A phenylalanine on a strand, with an arginine and a lysine nearby, marks this site on the target, a nuclear transport factor 2 family protein from Emcibacter. The binder is a 116-residue nanobody. All structures and binding outcomes here are computer predictions, not measurements.

Target sequence: MTIMTDKNLTETLVALEHRLLEAGATACAATFAELLHDDFVEIGKSGRRFVKSDFPEALSGPAPAVSLSDPELRPVTDTLALLLYTTTVTGRDGHIASQARRSSLWQLTDGRWQMIFHQGTPAGIT

Starting nanobody: EVKLVESGGGLVQPGGSLRLSCAASGSGFILSLMGWYRQTPGKQRDLVADIKSTGGTNYGDSVKGRFTISRDNTKNTVYLQMNSLKPEDTAVYYCYGEYMLLGLYWGQGTQVTVSS

The two are predicted to dock like this:
Amino acid sequence: MTIMTDKNLTETLVALEHRLLEAGATACAATFAELLHDDFVEIGKSGRRFVKSDFPEALSGPAPAVSLSDPELRPVTDTLALLLYTTTVTGRDGHIASQARRSSLWQLTDGRWQMIFHQGTPAGIT
Amino acid sequence: EVKLVESGGGLVQPGGSLRLSCAASGSGFILSLMGWYRQTPGKQRDLVADIKSTGGTNYGDSVKGRFTISRDNTKNTVYLQMNSLKPEDTAVYYCYGEYMLLGLYWGQGTQVTVSS
């Protein structure tokens, strides 16, 4: 099996992050079932702990505009990678509504990458 | 764009009750967590209560046994039943919500005043 380069793996995991953000916006529960590990945990900005079963059903409606920037991959093992990045939420008027610095831990299981941990920290708008 | 709109605040006598409501609109999803913080002038916001979409609740120590939080996921709405109100409960009550993997949202606040 050929080991992916850090650049290729970064691009792969960033694409999966985009799929999760879009799935939240489009109510695609199948994407969350695919991409979140059964042992997934998030520490929320509220301080509350969330697990995979806490992910709610979607309602119809418009999604926020979210962009992902400055990805940095930190390989931990051949099957475990930490991805660091920034998200920016933009309001309808084009003004920045919020920013967060994020960490996601991704695990390769049976040839598929799944997120096992996520935490976002509010970044001050300066 | 998610907007949280509070209602149900007002003036009440000590020992009385109020029921706050907060509805999320402009959202394509059910919020993972909804709840309430309160703030008196010059102080930090304090947790009152919150509830996960799956039913798990969390209460601030000063309101346990007197306040009950609940939600209706089909309306993306959270409710706070406040019983046995005390003057110390006087504050602006802020609704908040959190969506997993994305963020935290705040309402504009509703005034609750407990005074004879």

Numbering is sequential along each chain, not by an antibody scheme. That phenylalanine, target Phe50, meets all three of the binder's CDR loops. Each step mutates the reference, meaning the best binder so far.

## Step 1: Tyr99 to Arg

In CDR3, Tyr99 lies against target Gly24 and Pro56 and hydrogen-bonds to the Gly24 backbone. What is the expected outcome of Tyr99 to Arg?

Probably improved binding, and this becomes the reference. Arg99 only grazes target Pro64, so the contacts do not explain the gain.

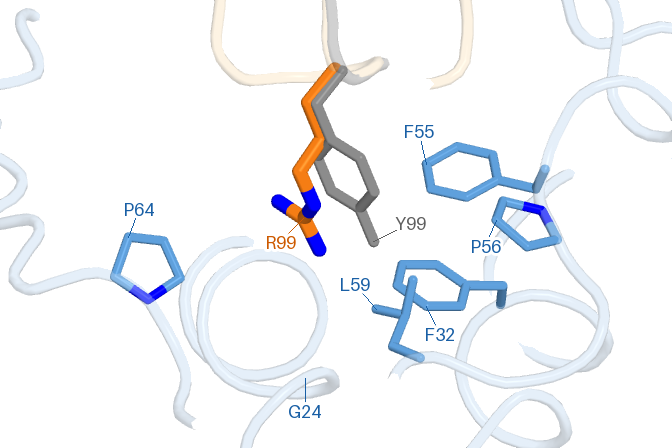
Tyr99 (gray) to Arg (orange), with target residues including Gly24, Pro56 and Pro64 in blue. Dashes in these pictures mark polar contacts in a single prediction; the text counts only contacts that most of the models share.

## Step 2: Leu104 to Ser

Leu104 in CDR3 rests on target Lys45 and Ser46. Does Leu104 to Ser leave binding unchanged?

Yes, predicted binding is about the same, and leucine stays. Serine hardly reaches Lys45, but new contacts elsewhere, including binder Tyr96 with target Ser46, may compensate.

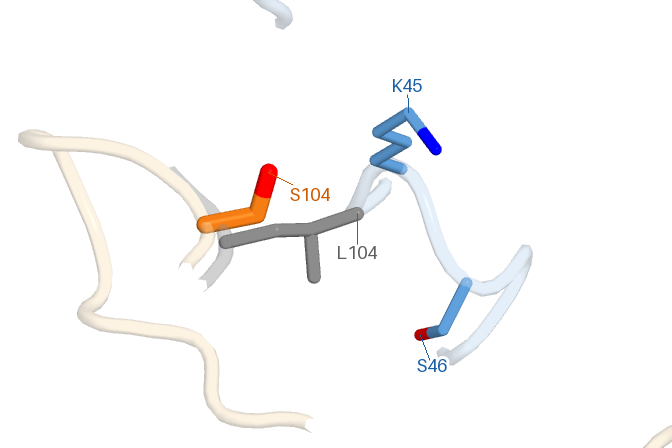
Leu104 to Ser, beside target Lys45 and Ser46.

## Step 3: Gly28 to Asn

Gly28 in CDR1 brushes target Ser60 and Gly61. Is Gly28 to Asn bad news for binding?

Neither good nor bad, the model predicts, so the reference stands. Asparagine likewise only skims this target loop, now including Ala58.

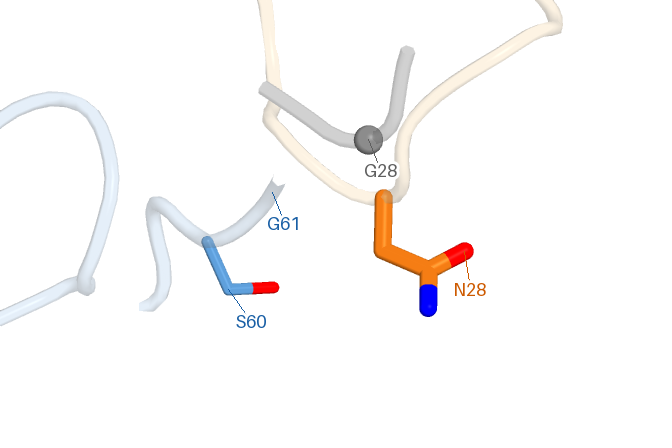
Gly28 to Asn, near target Ser60 and Gly61.

## Step 4: Asn58 to Asp

Asn58 in CDR2 just reaches target Arg48. How should Asn58 to Asp affect complex formation?

It is predicted to have little effect and is not kept. Aspartate also stays at the fringe of Arg48, forming no salt bridge despite their opposite charges.

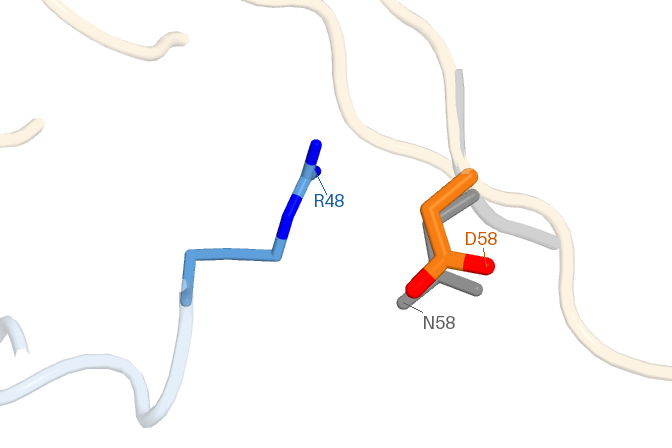
Asn58 to Asp, with target Arg48.

## Step 5: Gly28 to Tyr

Binder Gly28 still lightly touches target Ser60 and Gly61. Would the Gly28 to Tyr variant bind better or worse than the reference?

Neither; it is modelled as about the same and set aside. Tyr28 lies against target Gly61 and Pro62 and forms a backbone hydrogen bond with Leu59. Binder Leu102 loses contact with target Pro64, possibly offsetting this.

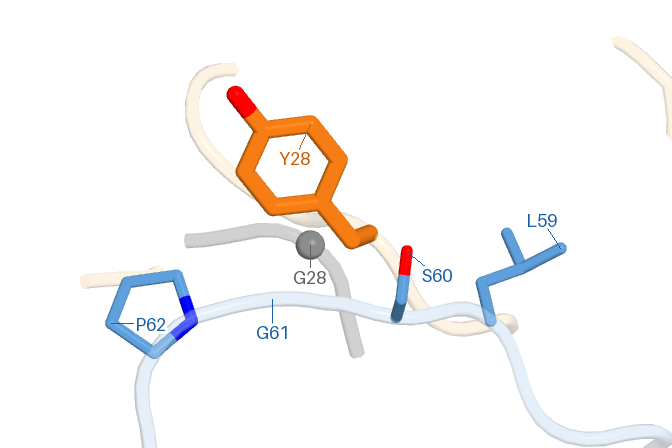
Gly28 to Tyr, along target Leu59 through Pro62.

## Step 6: Leu101 to Trp

Leu101 in CDR3 nestles against target Leu20, Phe55 and His118, its backbone hydrogen-bonded to Glu42 and Arg102. Should Leu101 to Trp leave binding intact, or change it?

The prediction is a change for the worse, so leucine stays. Tryptophan keeps those bonds and trades target Phe55 for Leu21 and Met115, while binder Met100 loses target Phe40. The larger ring may disturb the loop's fit.

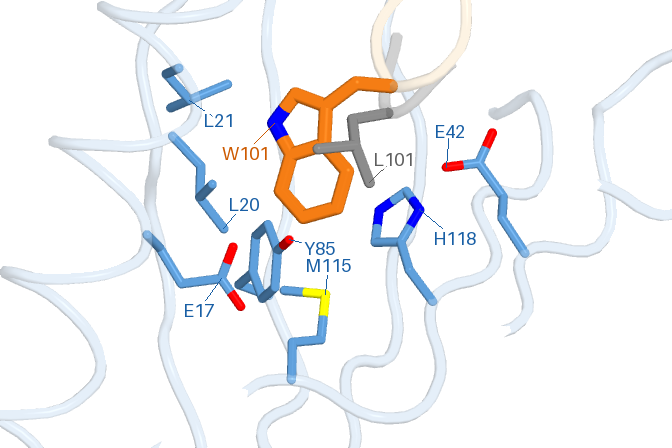
Leu101 to Trp, among target Leu20, Leu21, Glu42, Met115 and His118.

## Step 7: Asn58 to Gln

Binder Asn58 has only its glancing contact with target Arg48. What is expected of Asn58 to Gln?

Probably unchanged binding, and the reference holds. The longer side chain does settle against Arg48, but that contact seems to add little.

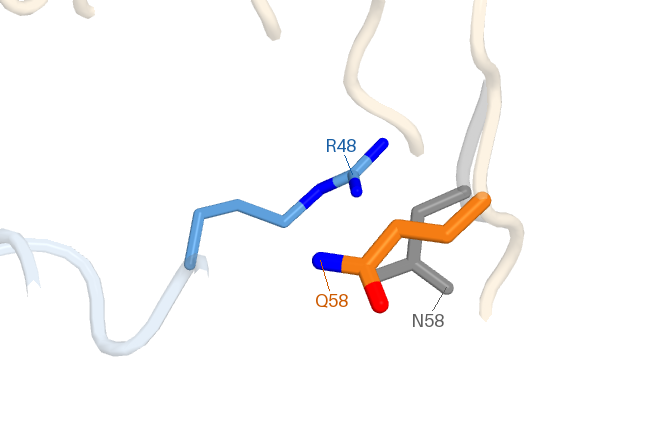
Asn58 to Gln, with target Arg48.

## Step 8: Glu98 to Ile

Glu98 in CDR3 hydrogen-bonds to the backbone of target Lys45 and Ser46 and to the Ser46 side chain. It also touches target Gly44 and Phe50, near the like-charged Glu42. Does Glu98 to Ile leave binding unchanged?

No, predicted binding falls sharply, and the mutation is dropped. Isoleucine keeps only the Phe50 contact. Losing the hydrogen bonds probably costs much more than removing the charge repulsion saves.

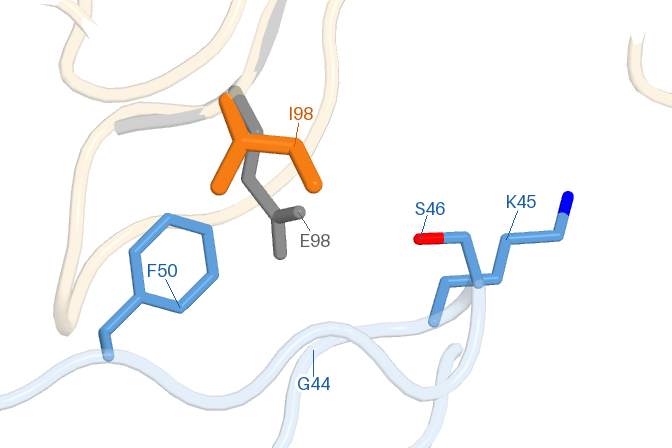
Glu98 to Ile, beside target Gly44, Lys45, Ser46 and Phe50.

## Step 9: Gly103 to Asp

Gly103 in CDR3 scarcely meets target Lys45. Is Gly103 to Asp bad news for binding?

No, it is predicted to be good news, and Asp103 joins Arg99 in the reference. It forms salt bridges with target Lys45 and Arg102 and a hydrogen bond with Ser98. Placing an acid beside two basic residues likely explains the gain.

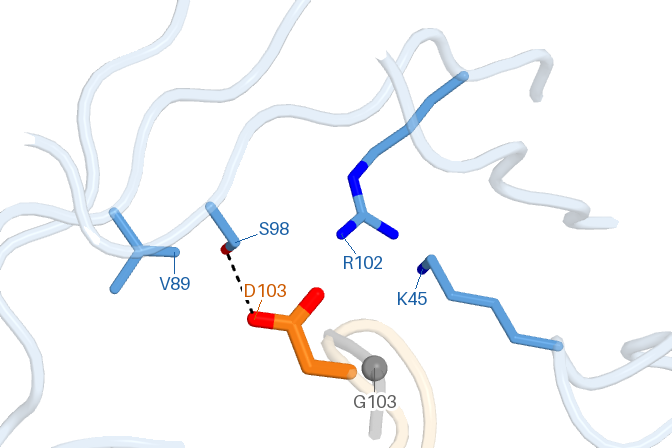
Gly103 to Asp, with target Lys45, Ser98 and Arg102.

## Step 10: Ser53 to Ile

Ser53 in CDR2 grazes target Asp54 and Pro56. What does Ser53 to Ile do to complex formation?

It is predicted to leave it essentially unaffected, so serine stays. Isoleucine meets both residues more fully, but binder Lys52 loses contact with target Phe50, perhaps an even trade.

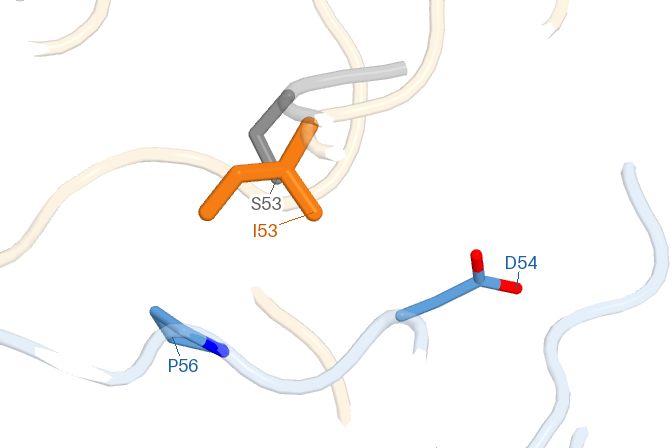
Ser53 to Ile, near target Asp54 and Pro56.

## Step 11: Gly28 to Asn and Asn58 to Trp

Binder Gly28 now shares a backbone hydrogen bond with target Ser60, while Asn58 brushes target Arg48. Would Gly28 to Asn with Asn58 to Trp bind better or worse than the reference?

About the same, by prediction, and neither is kept. Asn28 hydrogen-bonds to the backbone of target Ala25 and Leu59 and touches Gly61, while Trp58 only skims Arg48. Binder Phe29 loses its contact with Leu59, which may cancel any benefit.

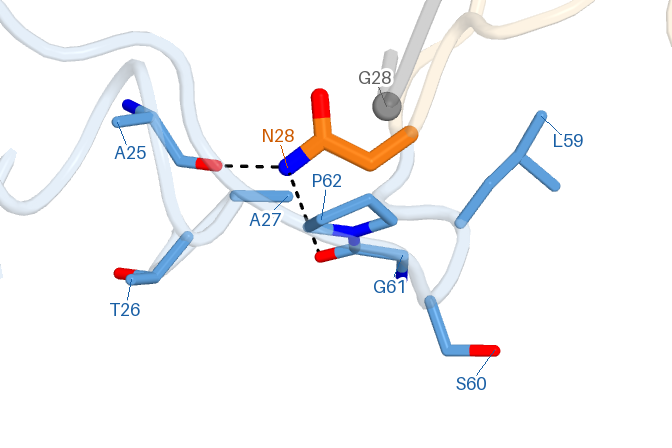
Gly28 to Asn, among target Ala25, Leu59, Ser60 and Gly61.

## Step 12: Gly28 to Asn and Phe29 to Leu

Both CDR1 residues make backbone hydrogen bonds with target Ser60, and Phe29 leans on target Leu59. Should Gly28 to Asn with Phe29 to Leu leave binding intact, or change it?

The model predicts a change for the better, and both enter the reference. Asn28 hydrogen-bonds to the target backbone at Gly24, Ala25, Leu59 and Pro62, and Leu29 sits against target Ala27 and Phe55. The smaller leucine may let the loop settle differently. Asn28 brings no gain in earlier steps and Leu29 is untested alone, so the credit goes to the pair.

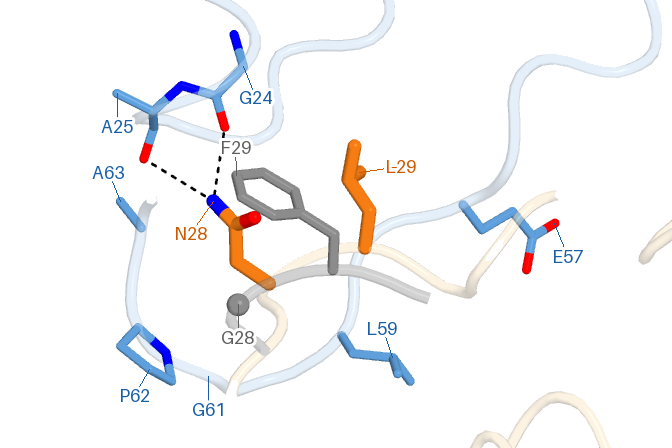
Gly28 to Asn and Phe29 to Leu, with target Gly24, Ala25, Leu59 and Pro62.

## Step 13: Gly26 to Glu

Gly26 in CDR1 makes faint contact with target Pro62. What is the expected outcome of Gly26 to Glu?

Probably diminished binding, so glycine stays. Glutamate hardly reaches target Arg92, and binder Asn28 loses its hydrogen bonds to target Gly24, Ala25 and Pro62. Glycine may permit the loop shape those bonds need.

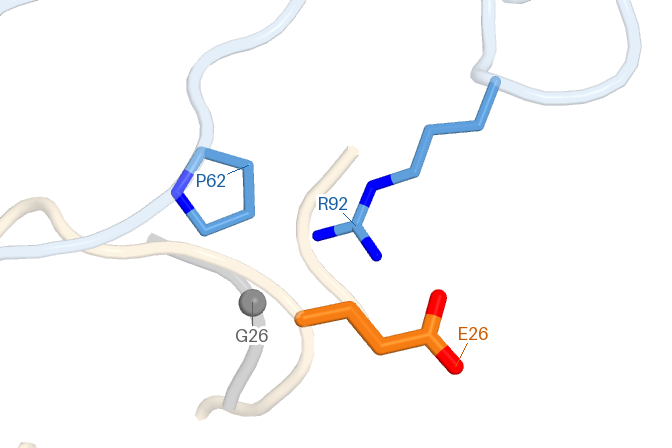
Gly26 to Glu, near target Pro62 and Arg92.

## Step 14: Glu98 to Trp

Binder Glu98 still hydrogen-bonds to target Lys45 and Ser46. Does Glu98 to Trp leave binding unchanged?

No, computed binding drops steeply, and glutamate is retained. Tryptophan presses against target Glu42, Gly44 and Phe50 but, like isoleucine, loses the hydrogen bonds. Nonpolar contact apparently cannot replace them.

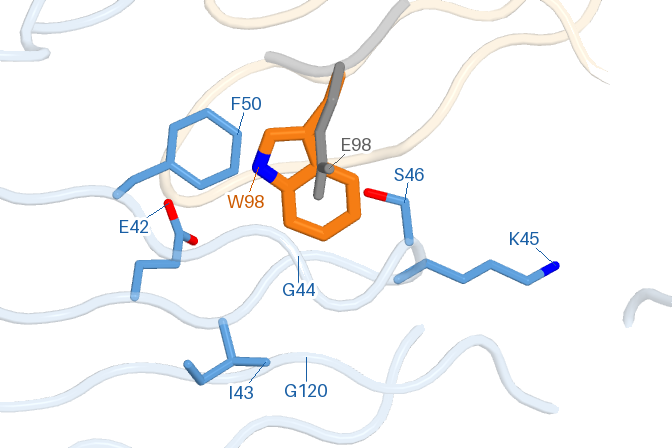
Glu98 to Trp, among target Glu42, Gly44, Lys45, Ser46 and Phe50.

## Step 15: Asp50 to Tyr and Arg99 to Ile

Asp50 in CDR2 forms a salt bridge with target Arg48. Binder Arg99 now hydrogen-bonds to the target Gly24 backbone and touches Pro64. Is Asp50 to Tyr with Arg99 to Ile bad news for binding?

Yes, predicted binding is far worse, and both are discarded. Tyr50 touches Arg48 without a salt bridge, and Ile99 meets target Pro56 but loses the hydrogen bond. Either loss could matter, and this step cannot separate them.

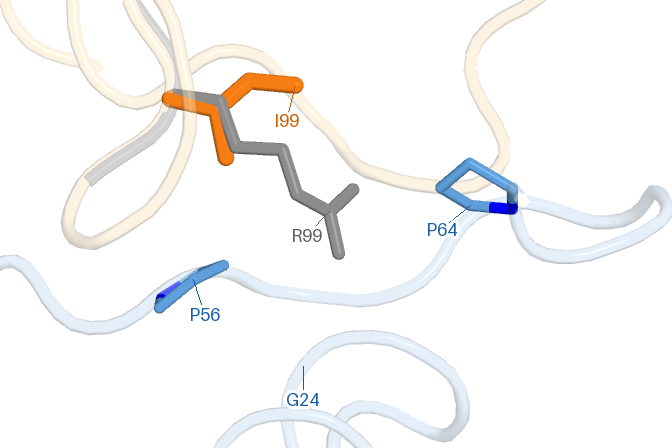
Arg99 to Ile, with target Gly24, Pro56 and Pro64.

## Step 16: Leu102 to Trp

Leu102 in CDR3 rests on target Pro64 and Val66, its backbone hydrogen-bonded to Lys45 and Arg102. How should Leu102 to Trp affect complex formation?

Complex formation is predicted to be disfavored, so leucine stays. Tryptophan keeps the backbone bonds but leaves Pro64 and Val66 for target Gly24, suggesting it is too large for that nonpolar patch.

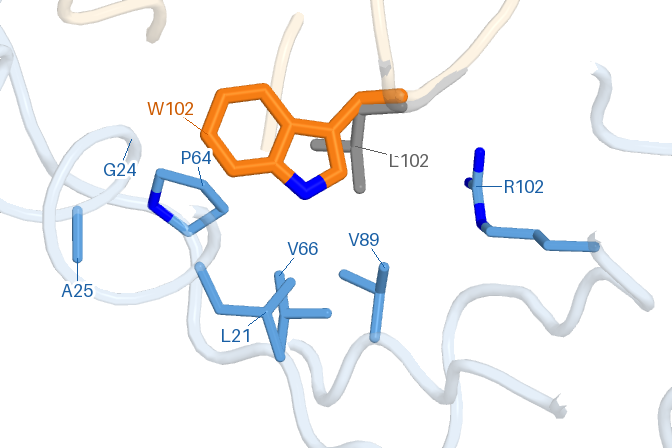
Leu102 to Trp, near target Gly24, Pro64, Val66 and Arg102.

## What does this target want from a binder?

The best design comes from step 12 and is predicted to bind far better than the start. It carries Gly28 to Asn, Phe29 to Leu, Tyr99 to Arg and Gly103 to Asp.

Final nanobody: EVKLVESGGGLVQPGGSLRLSCAASGSNLILSLMGWYRQTPGKQRDLVADIKSTGGTNYGDSVKGRFTISRDNTKNTVYLQMNSLKPEDTAVYYCYGERMLLDLYWGQGTQVTVSS

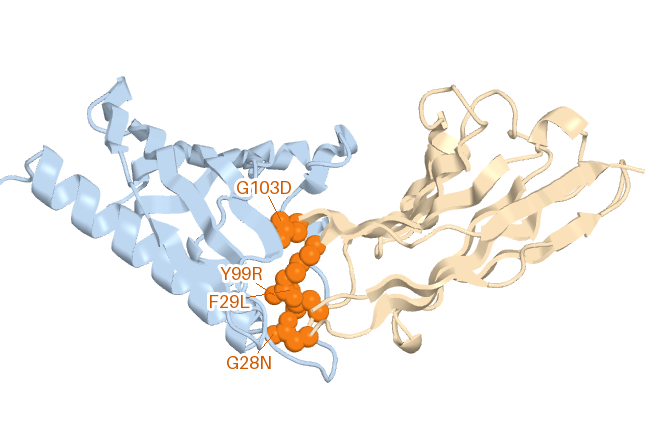
The final complex, with the target pale blue, the binder pale orange and the mutated side chains as orange spheres.

The predictions favor a CDR3 that combines polar anchors with medium-sized nonpolar side chains. Glu98 hydrogen-bonds to target Lys45 and Ser46, Asp103 pairs with target Lys45, and Arg99 reaches the target Gly24 backbone. Leucine suits binder positions 101 and 102.

In CDR1, they favor Asn28 together with Leu29, and glycine at 26. Binder Leu33 and Met100 cover target Phe50, while binder Asp50 and Lys52 pair with target Arg48 and Asp54, though none of these four binder positions is tested alone.

The predictions argue against bulky nonpolar residues at binder position 98, tryptophan at 101 or 102, glutamate at 26, and Tyr50 combined with Ile99. The mutations tried at 53, 58 and 104 make little difference, and extra contact alone does not reliably improve predicted binding.